Student: How does the starting design sit on its target, a Bola-like protein from Fungi incertae sedis?

The target sequence is: MHKFSLSFISRVRVAFLHNIKKMTEIGPIHLNIQKKLTDSLNPTTLEIINESHLHANHQAMKNVKSKETHFSVSIVSEQFEGKTILQRHRLIYQLLDDELKAGVHALSIKAKTPKEVEQ

The binder, a nanobody numbered sequentially along its chain, starts as: QVQLVESGGGLVQPGGSLRLSCAASRSTIRGFLAGWYRQAPGKERESVASHLSEGRTYYADSVKGRFTISRDNAKNTVYLQMNSLKPEDTAVYYCTTWDPRAQEESWGQGTQVTVSS

A model of the two together, with the target as the first chain:
């Protein structure tokens, strides 16, 4: 009565492993972005989203094999204090120059201070 | 390297309007970050307006609702529409762009705006 069928346990395990694989399929460019922004800006919040699948049909992407071409980056750091919006965006583009050259076609950036998020 | 040339500055009465233009040459500015800064005598340069590559805009609190940054890619030009001008808006206004691919900053020479009776 308390035993799950082998078929049920197998299906739950497969769904669980699928979700784990989904969580661990972060590519090398994503990891580099995370490391560089963490090391340089010591953010209180960092969210990196690979949006490449949303742009696979774009004309510029027809001959591109990479799965890491479009990212959204949301970052909160005290190191943005005293910097204009342009200065914050420029800094992030400078930090990620290698990733832009490695095939990142677009970055969508939201860069705020902790004070700006509290408001 | 993009070359930027500002125009449209001048003398205007309080409450008046001016439209600044920043004509870019030598390459397109499509996809660049763009902005307007200003510097009044004896003051530090300050950001006035920013136009991000994806179209979002930001303004200094002192100019919100009065100034509008825009871009015309066909003319390769960035604009600053300045309405309801005040004497405290008197400054040299500078256009700037940032090319994310080349990692290159460009600045114009500046254009004088004077708001005075």
């Amino acid at each position: 009565m308390h035993k799950f069928s082998l078929s049920f346990i197998s299906r739950v395990r497969v769904a669980f492993l699928h979700n784990i694989k989904k969580m661990t399929e972060i590519g090398p460019i994503h990891l580099n972005i995370q490391k560089k922004l963490t090391d340089s800006l010591n953010p209180t919040t960092l969210e990196i989203i690979n949006e490449s699948h949303l742009h696979a049909n774009h004309q510029a992407m027809k001959n591109v094999k990479s799965k890491e071409t479009h990212f959204s980056v949301s970052i909160v750091s005290e190191q943005f204090e005293g910097k204009t919006i342009l200065q914050r965006h420029r800094l992030i583009y400078q930090l990620l120059d290698d990733e832009l050259k490695a095939g990142v076609h677009a970055l969508s950036i939201k860069a705020k201070t902790p004070k700006e998020v509290e408001q | 390297q993009v070359q930027l040339v500002e125009s449209g500055g001048g003398l205007v009465q309080p409450g008046g309007s001016l439209r600044l233009s920043c004509a870019a040459s030598r390459s397109t500015i499509r996809g660049f970050l763009a902005g307007w800064y200003r510097q009044a005598p004896g003051k530090e340069r300050e950001s006035v307006a920013s136009h991000l590559s994806e179209g979002r805009t930001y303004y200094a609190d002192s100019v919100k609702g009065r100034f509008t940054i825009s871009r015309d890619n066909a003319k390769n030009t960035v604009y600053l529409q300045m309405n309801s001008l005040k004497p405290e808006d008197t400054a040299v206004y500078y256009c700037t762009t940032w090319d994310p691919r080349a990692q290159e900053e460009s600045w114009g020479q500046g254009t004088q705006v004077t708001v005075s009776s």

Tutor: All structures and binding outcomes here are computed by a model, not measured. The binder's framework touches the target's Thr84, while CDR1 and CDR2 cover Ile85, Leu86 and His89 on the adjoining helix. CDR3 follows that helix past Arg90, Tyr93 and Asp97 to the loop at His105, and CDR2 also reaches a strand at Ile109.

Student: The binder's Ser50, in CDR2, rests against the target's Leu86. What does S50T do?

Tutor: The variant is more likely to bind, by the model, and becomes the template. Thr50 keeps that contact, while the binder's Leu33 loses its own with Leu86. The added methyl group probably suits this hydrophobic neighbor.

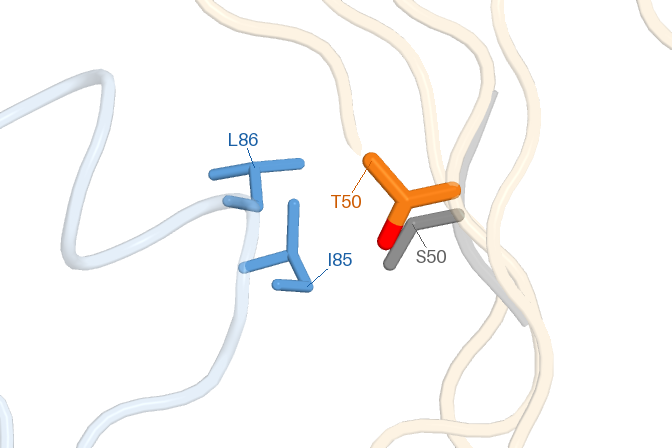
S50T is shown by the target's Ile85 and Leu86, with the old side chain gray, the new one orange and target residues blue. Dashes in these pictures mark polar contacts in a single prediction; the text counts only contacts that most of the models share.

Student: And T50D+S53D? Thr50 meets the target's Leu86, and Ser53, also in CDR2, grazes its Tyr93.

Tutor: The model rates this pair less likely to bind. Asp53 hydrogen-bonds to the target's His89 and Ile109 backbone and touches Ser108. But Asp50 puts a charge against Leu86, and the binder's Glu54 comes near the target's like-charged Glu51. Either could outweigh the new bonds.

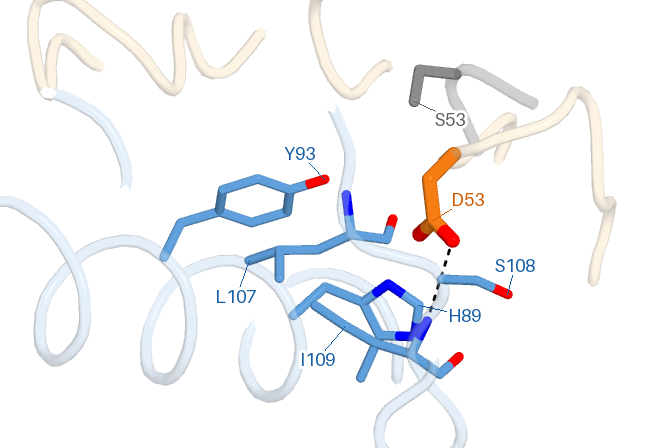
S53D is shown with the target's His89, Tyr93, Ser108 and Ile109.

Student: Arg56 in CDR2 hydrogen-bonds to the backbone of the target's Ile109. What about R56Y?

Tutor: Binding becomes far less likely, and the model cannot place the binder reliably. A rigid aromatic ring may fit poorly beside this strand.

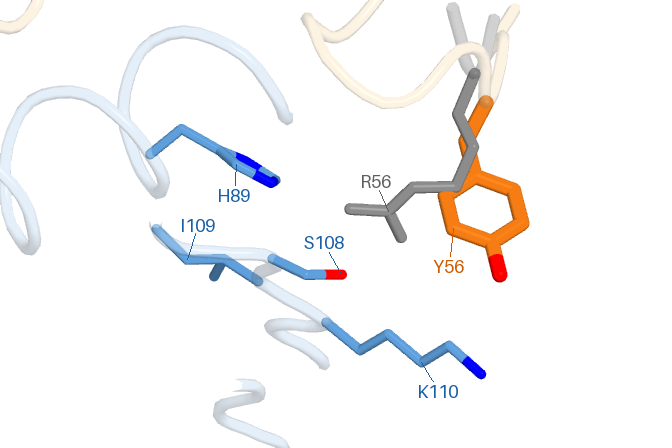
R56Y appears beside the target's Ser108, Ile109 and Lys110.

Student: Tyr58 in CDR2 lies against the target's Ile85. How does Y58L fare?

Tutor: It is much less likely to bind, by the model, with no dependable pose. Leucine is hydrophobic too, so the ring's shape or its hydroxyl may be what matters.

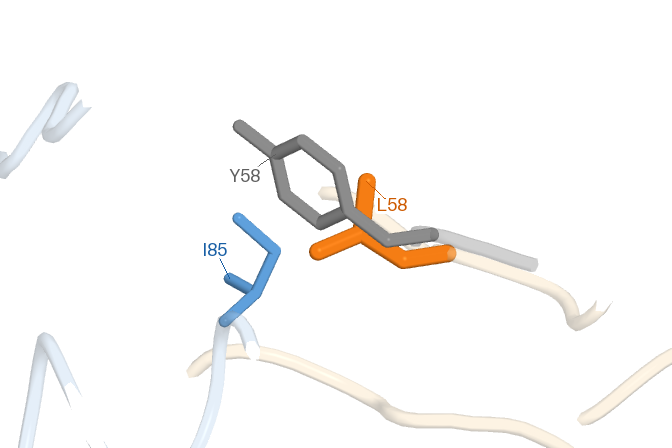
Y58L is drawn with the target's Ile85.

Student: What about R56D+W98Y? Arg56 has that backbone bond, and Trp98 in CDR3 leans on the target's Arg90 and Gln94.

Tutor: Together they make binding more likely in the model, and this variant becomes the template. Asp56 forms a salt bridge with the target's Lys110, while Tyr98 keeps Arg90 and trades Gln94 for Tyr93. Complementary charge and a better-fitting ring are both plausible reasons, but the credit cannot be divided.

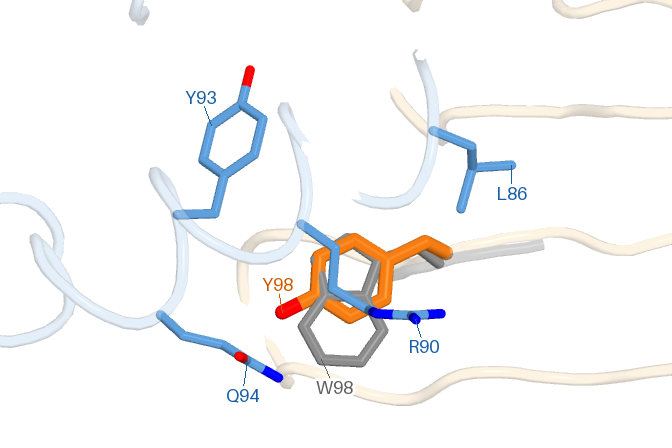
W98Y is shown among the target's Leu86, Arg90, Tyr93 and Gln94.

Student: Y98E+R101T changes that tyrosine and also CDR3's Arg101, which touches the target's His105 and hydrogen-bonds to the backbone of Leu100, Val104 and His105. What happens?

Tutor: The predicted chance of binding falls steeply, and no trustworthy pose emerges. Glutamate has no ring, and threonine is probably too short to reach those backbone atoms. Either loss might be responsible.

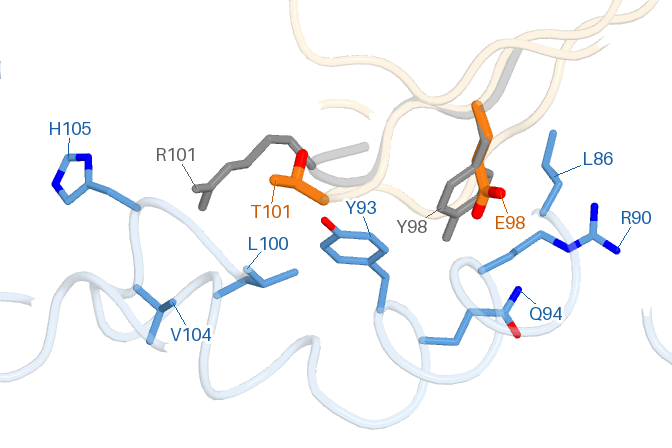
Y98E+R101T is laid onto the template's pose, near the target's Arg90, Tyr93, Leu100, Val104 and His105.

Student: And L52I+Y98W? Leu52 in CDR2 contacts the target's His89, and Tyr98 its Arg90 and Tyr93.

Tutor: By the model, this variant is far less likely to bind. Ile52 touches the target's Ile85 as well as His89, and Trp98 swaps Tyr93 for Gln94. The binder's Leu33 regains Leu86, while its Gln103 no longer nestles against Asp97. These shifts don't explain so large a drop, especially as earlier templates carry Trp98.

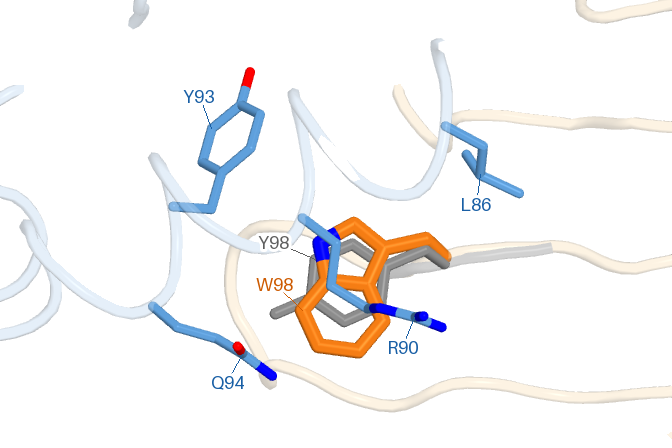
Y98W is shown with the target's Leu86, Arg90, Tyr93 and Gln94.

Student: What does T50I do, at the position facing the target's Leu86?

Tutor: It leaves the binder much less likely to bind, by the model, and its placement uncertain. Isoleucine should suit a leucine neighbor chemically, so the space may be too tight, or the hydroxyl shared by serine and threonine may matter.

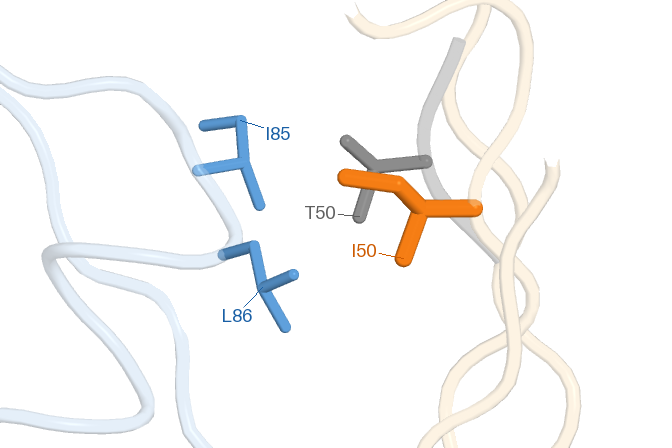
T50I appears next to the target's Ile85 and Leu86.

Student: And Y58K, replacing the ring against the target's Ile85?

Tutor: The model finds binding far less likely. Lys58 still touches Ile85, and the binder's Leu33 regains Leu86, so contact alone is not enough. Taken with the leucine variant, this suggests that an aliphatic chain cannot stand in for tyrosine here.

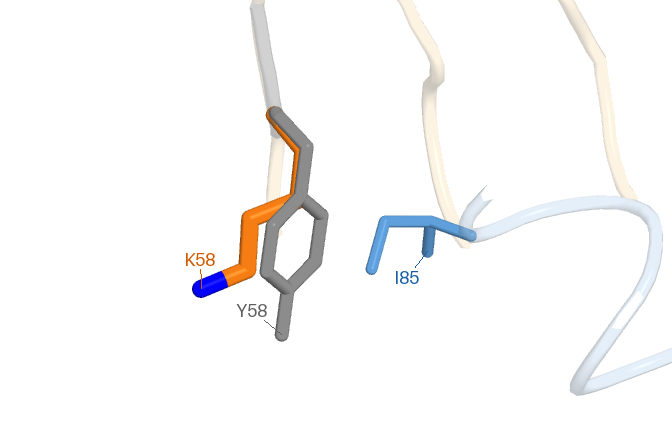
Y58K is drawn beside the target's Ile85.

Student: What about A34R+R101A? Ala34 in CDR1 only brushes the target's Leu86, and Arg101 bonds to the backbone around its His105.

Tutor: This pair is much less likely to bind, according to the model, which settles on no reliable arrangement. Alanine cannot make arginine's side-chain hydrogen bonds, and a bulky charge at 34 may crowd the interface or disturb the fold.

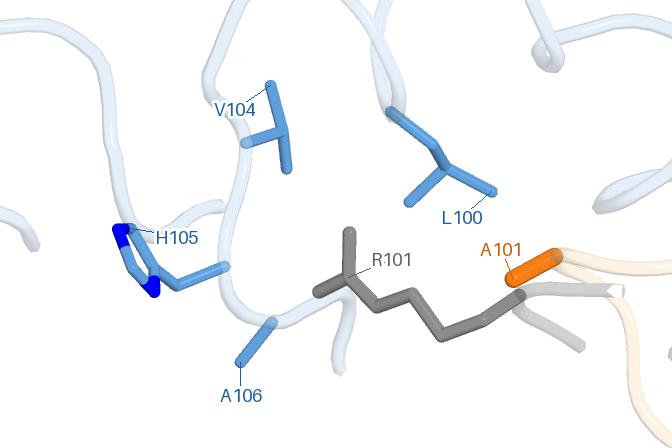
R101A is laid onto the template's pose, by the target's Leu100, Val104 and His105.

Student: G35I+R101L alters the same arginine along with Gly35 in CDR1, which just skims the target's Leu86. How does it do?

Tutor: Its modelled likelihood of binding drops sharply, and the pose is doubtful. Leucine offers backbone carbonyls no hydrogen bond, and isoleucine may not fit where glycine sits. Arg101 looks important, though every replacement so far comes with another mutation.

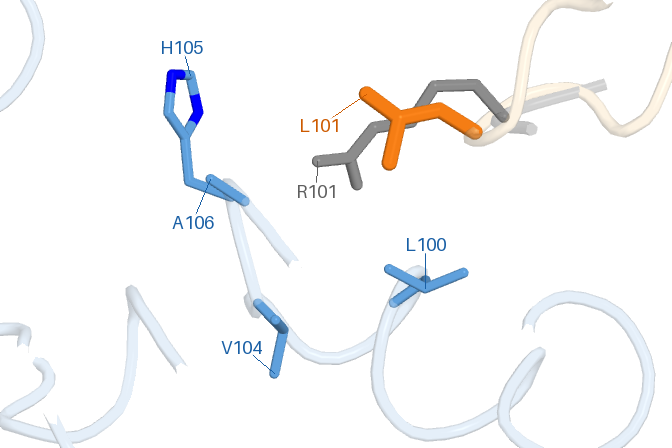
R101L is shown with the target's Leu100, Val104 and His105.

Student: What happens with Y98S alone, where the ring meets the target's Arg90 and Tyr93?

Tutor: The binder is far less likely to bind, by the model, and cannot be positioned with confidence. Serine keeps a hydroxyl but presumably leaves a gap where the ring covers the helix.

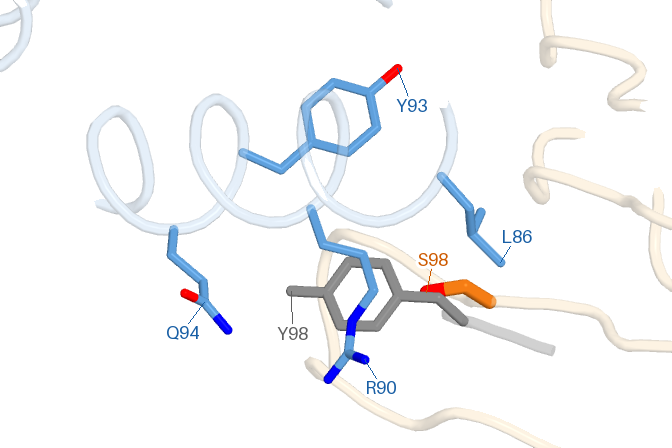
Y98S appears among the target's Leu86, Arg90, Tyr93 and Gln94.

Student: And T50S+D56Y? Thr50 touches the target's Leu86, and Asp56 pairs with its Lys110.

Tutor: Binding is much less likely in the model, with no convincing pose. Tyrosine cannot form the salt bridge, and serine gives up the methyl. Each is disfavored on its own in an earlier comparison, so both may contribute.

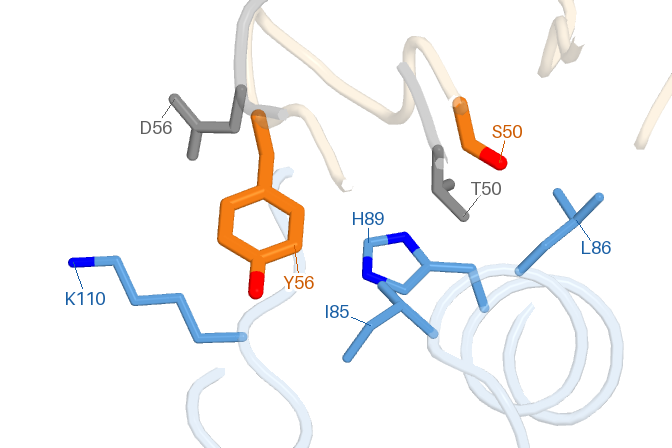
T50S+D56Y is shown with the target's Ile85, Leu86, His89 and Lys110.

Student: How about L52V+S53R, where Leu52 meets the target's His89 and Ser53 hardly reaches its Tyr93?

Tutor: The model judges it about as likely to bind as the template, which stays. Val52 retains His89 and Arg53 touches the target's Ser108, while the binder's Leu33 and Gln103 lose close packing with Tyr93 and Asp97, respectively. Gains and losses may cancel.

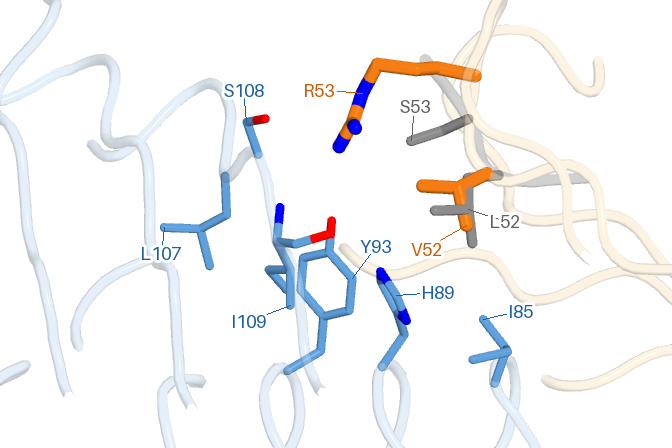
L52V+S53R is drawn with the target's Ile85, His89, Tyr93 and Ser108.

Student: Y98R puts a long side chain where tyrosine contacts the target's Arg90 and Tyr93. What is the result?

Tutor: It is far less likely to bind, by the model, and yields no credible pose. The ring is gone, and the new positive charge would probably be repelled by Arg90.

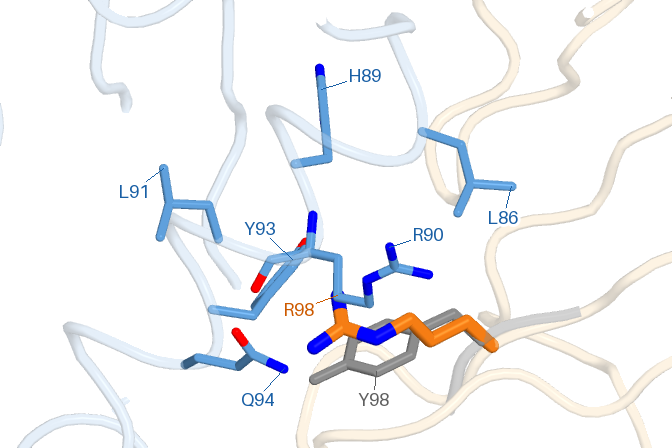
Y98R is laid onto the template's pose, near the target's Arg90, Tyr93 and Gln94.

Student: What does S53H do, given serine's faint contact with the target's Tyr93?

Tutor: The predicted likelihood of binding is essentially unchanged, so the template is kept. His53 hydrogen-bonds to the target's Tyr93 and Leu107 backbone. Those bonds may merely repay the cost of displacing water.

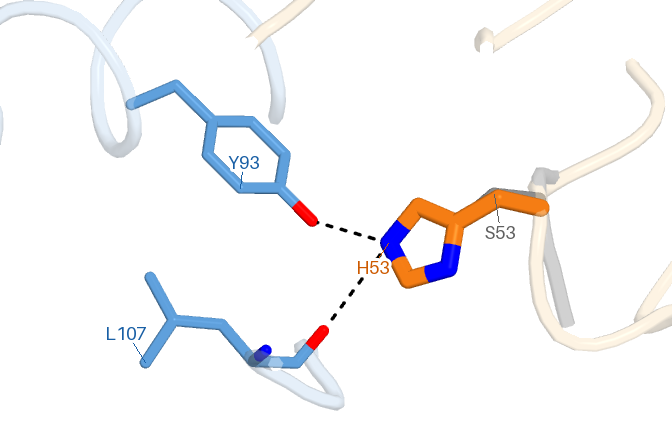
S53H appears with the target's Tyr93 and Leu107.

Student: Glu105 in CDR3 forms a salt bridge with the target's Arg90. What about E105Y?

Tutor: The model makes this variant much less likely to bind and leaves its pose unresolved. Tyrosine cannot balance Arg90's charge, which suggests the salt bridge matters, though added bulk could also hurt.

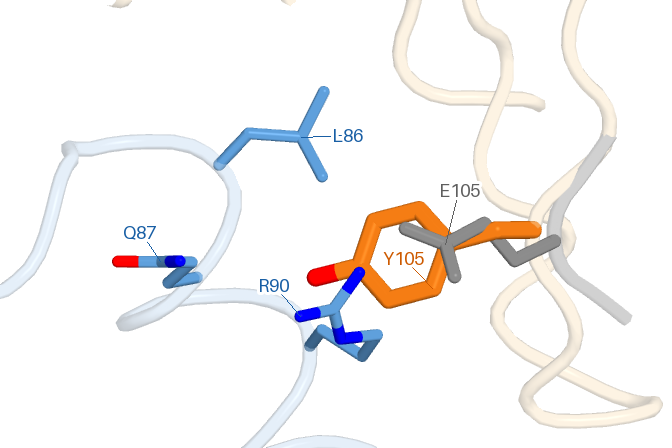
E105Y is laid onto the template's pose, beside the target's Leu86, Gln87 and Arg90.

Student: Which design comes out best overall?

Tutor: The one carrying S50T+R56D+W98Y. By the model, it is far more likely to bind than the starting design, although its predicted interface is only moderately confident.

Its sequence is: QVQLVESGGGLVQPGGSLRLSCAASRSTIRGFLAGWYRQAPGKERESVATHLSEGDTYYADSVKGRFTISRDNAKNTVYLQMNSLKPEDTAVYYCTTYDPRAQEESWGQGTQVTVSS

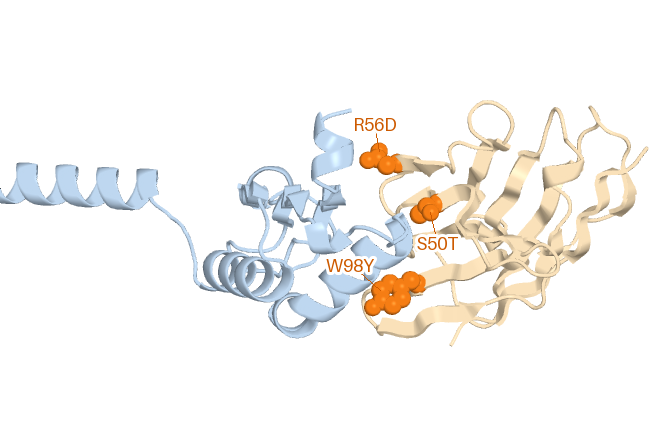
The final complex shows the target in pale blue and the binder in pale orange, with side chains that differ from the start as orange spheres.

Student: So what does this target want from a binder?

Tutor: The predictions favor close-fitting side chains along the helix, with complementary charges around them. That means a small, neutral threonine at binder position 50 against the target's Leu86, and tyrosines at 58 against Ile85 and at 98 across Arg90 and Tyr93. Glu105 answers the target's Arg90 and Asp56 its Lys110, while Arg101 supplies hydrogen bonds to the backbone around His105. The evidence for Asp56, Arg101 and tyrosine over tryptophan at 98 comes from paired mutations, so it is less direct.

The binder's Leu33, Tyr37, Ser47, Pro100 and Gln103 also line the interface but are untested. Position 53 appears tolerant, though extra contacts there bring no predicted gain.

The predictions argue against isoleucine and probably charge at 50, tyrosine at 56 or 105, and giving up the ring at 58 or 98. More tentatively, they discourage bulk at 34 or 35 and replacing Arg101.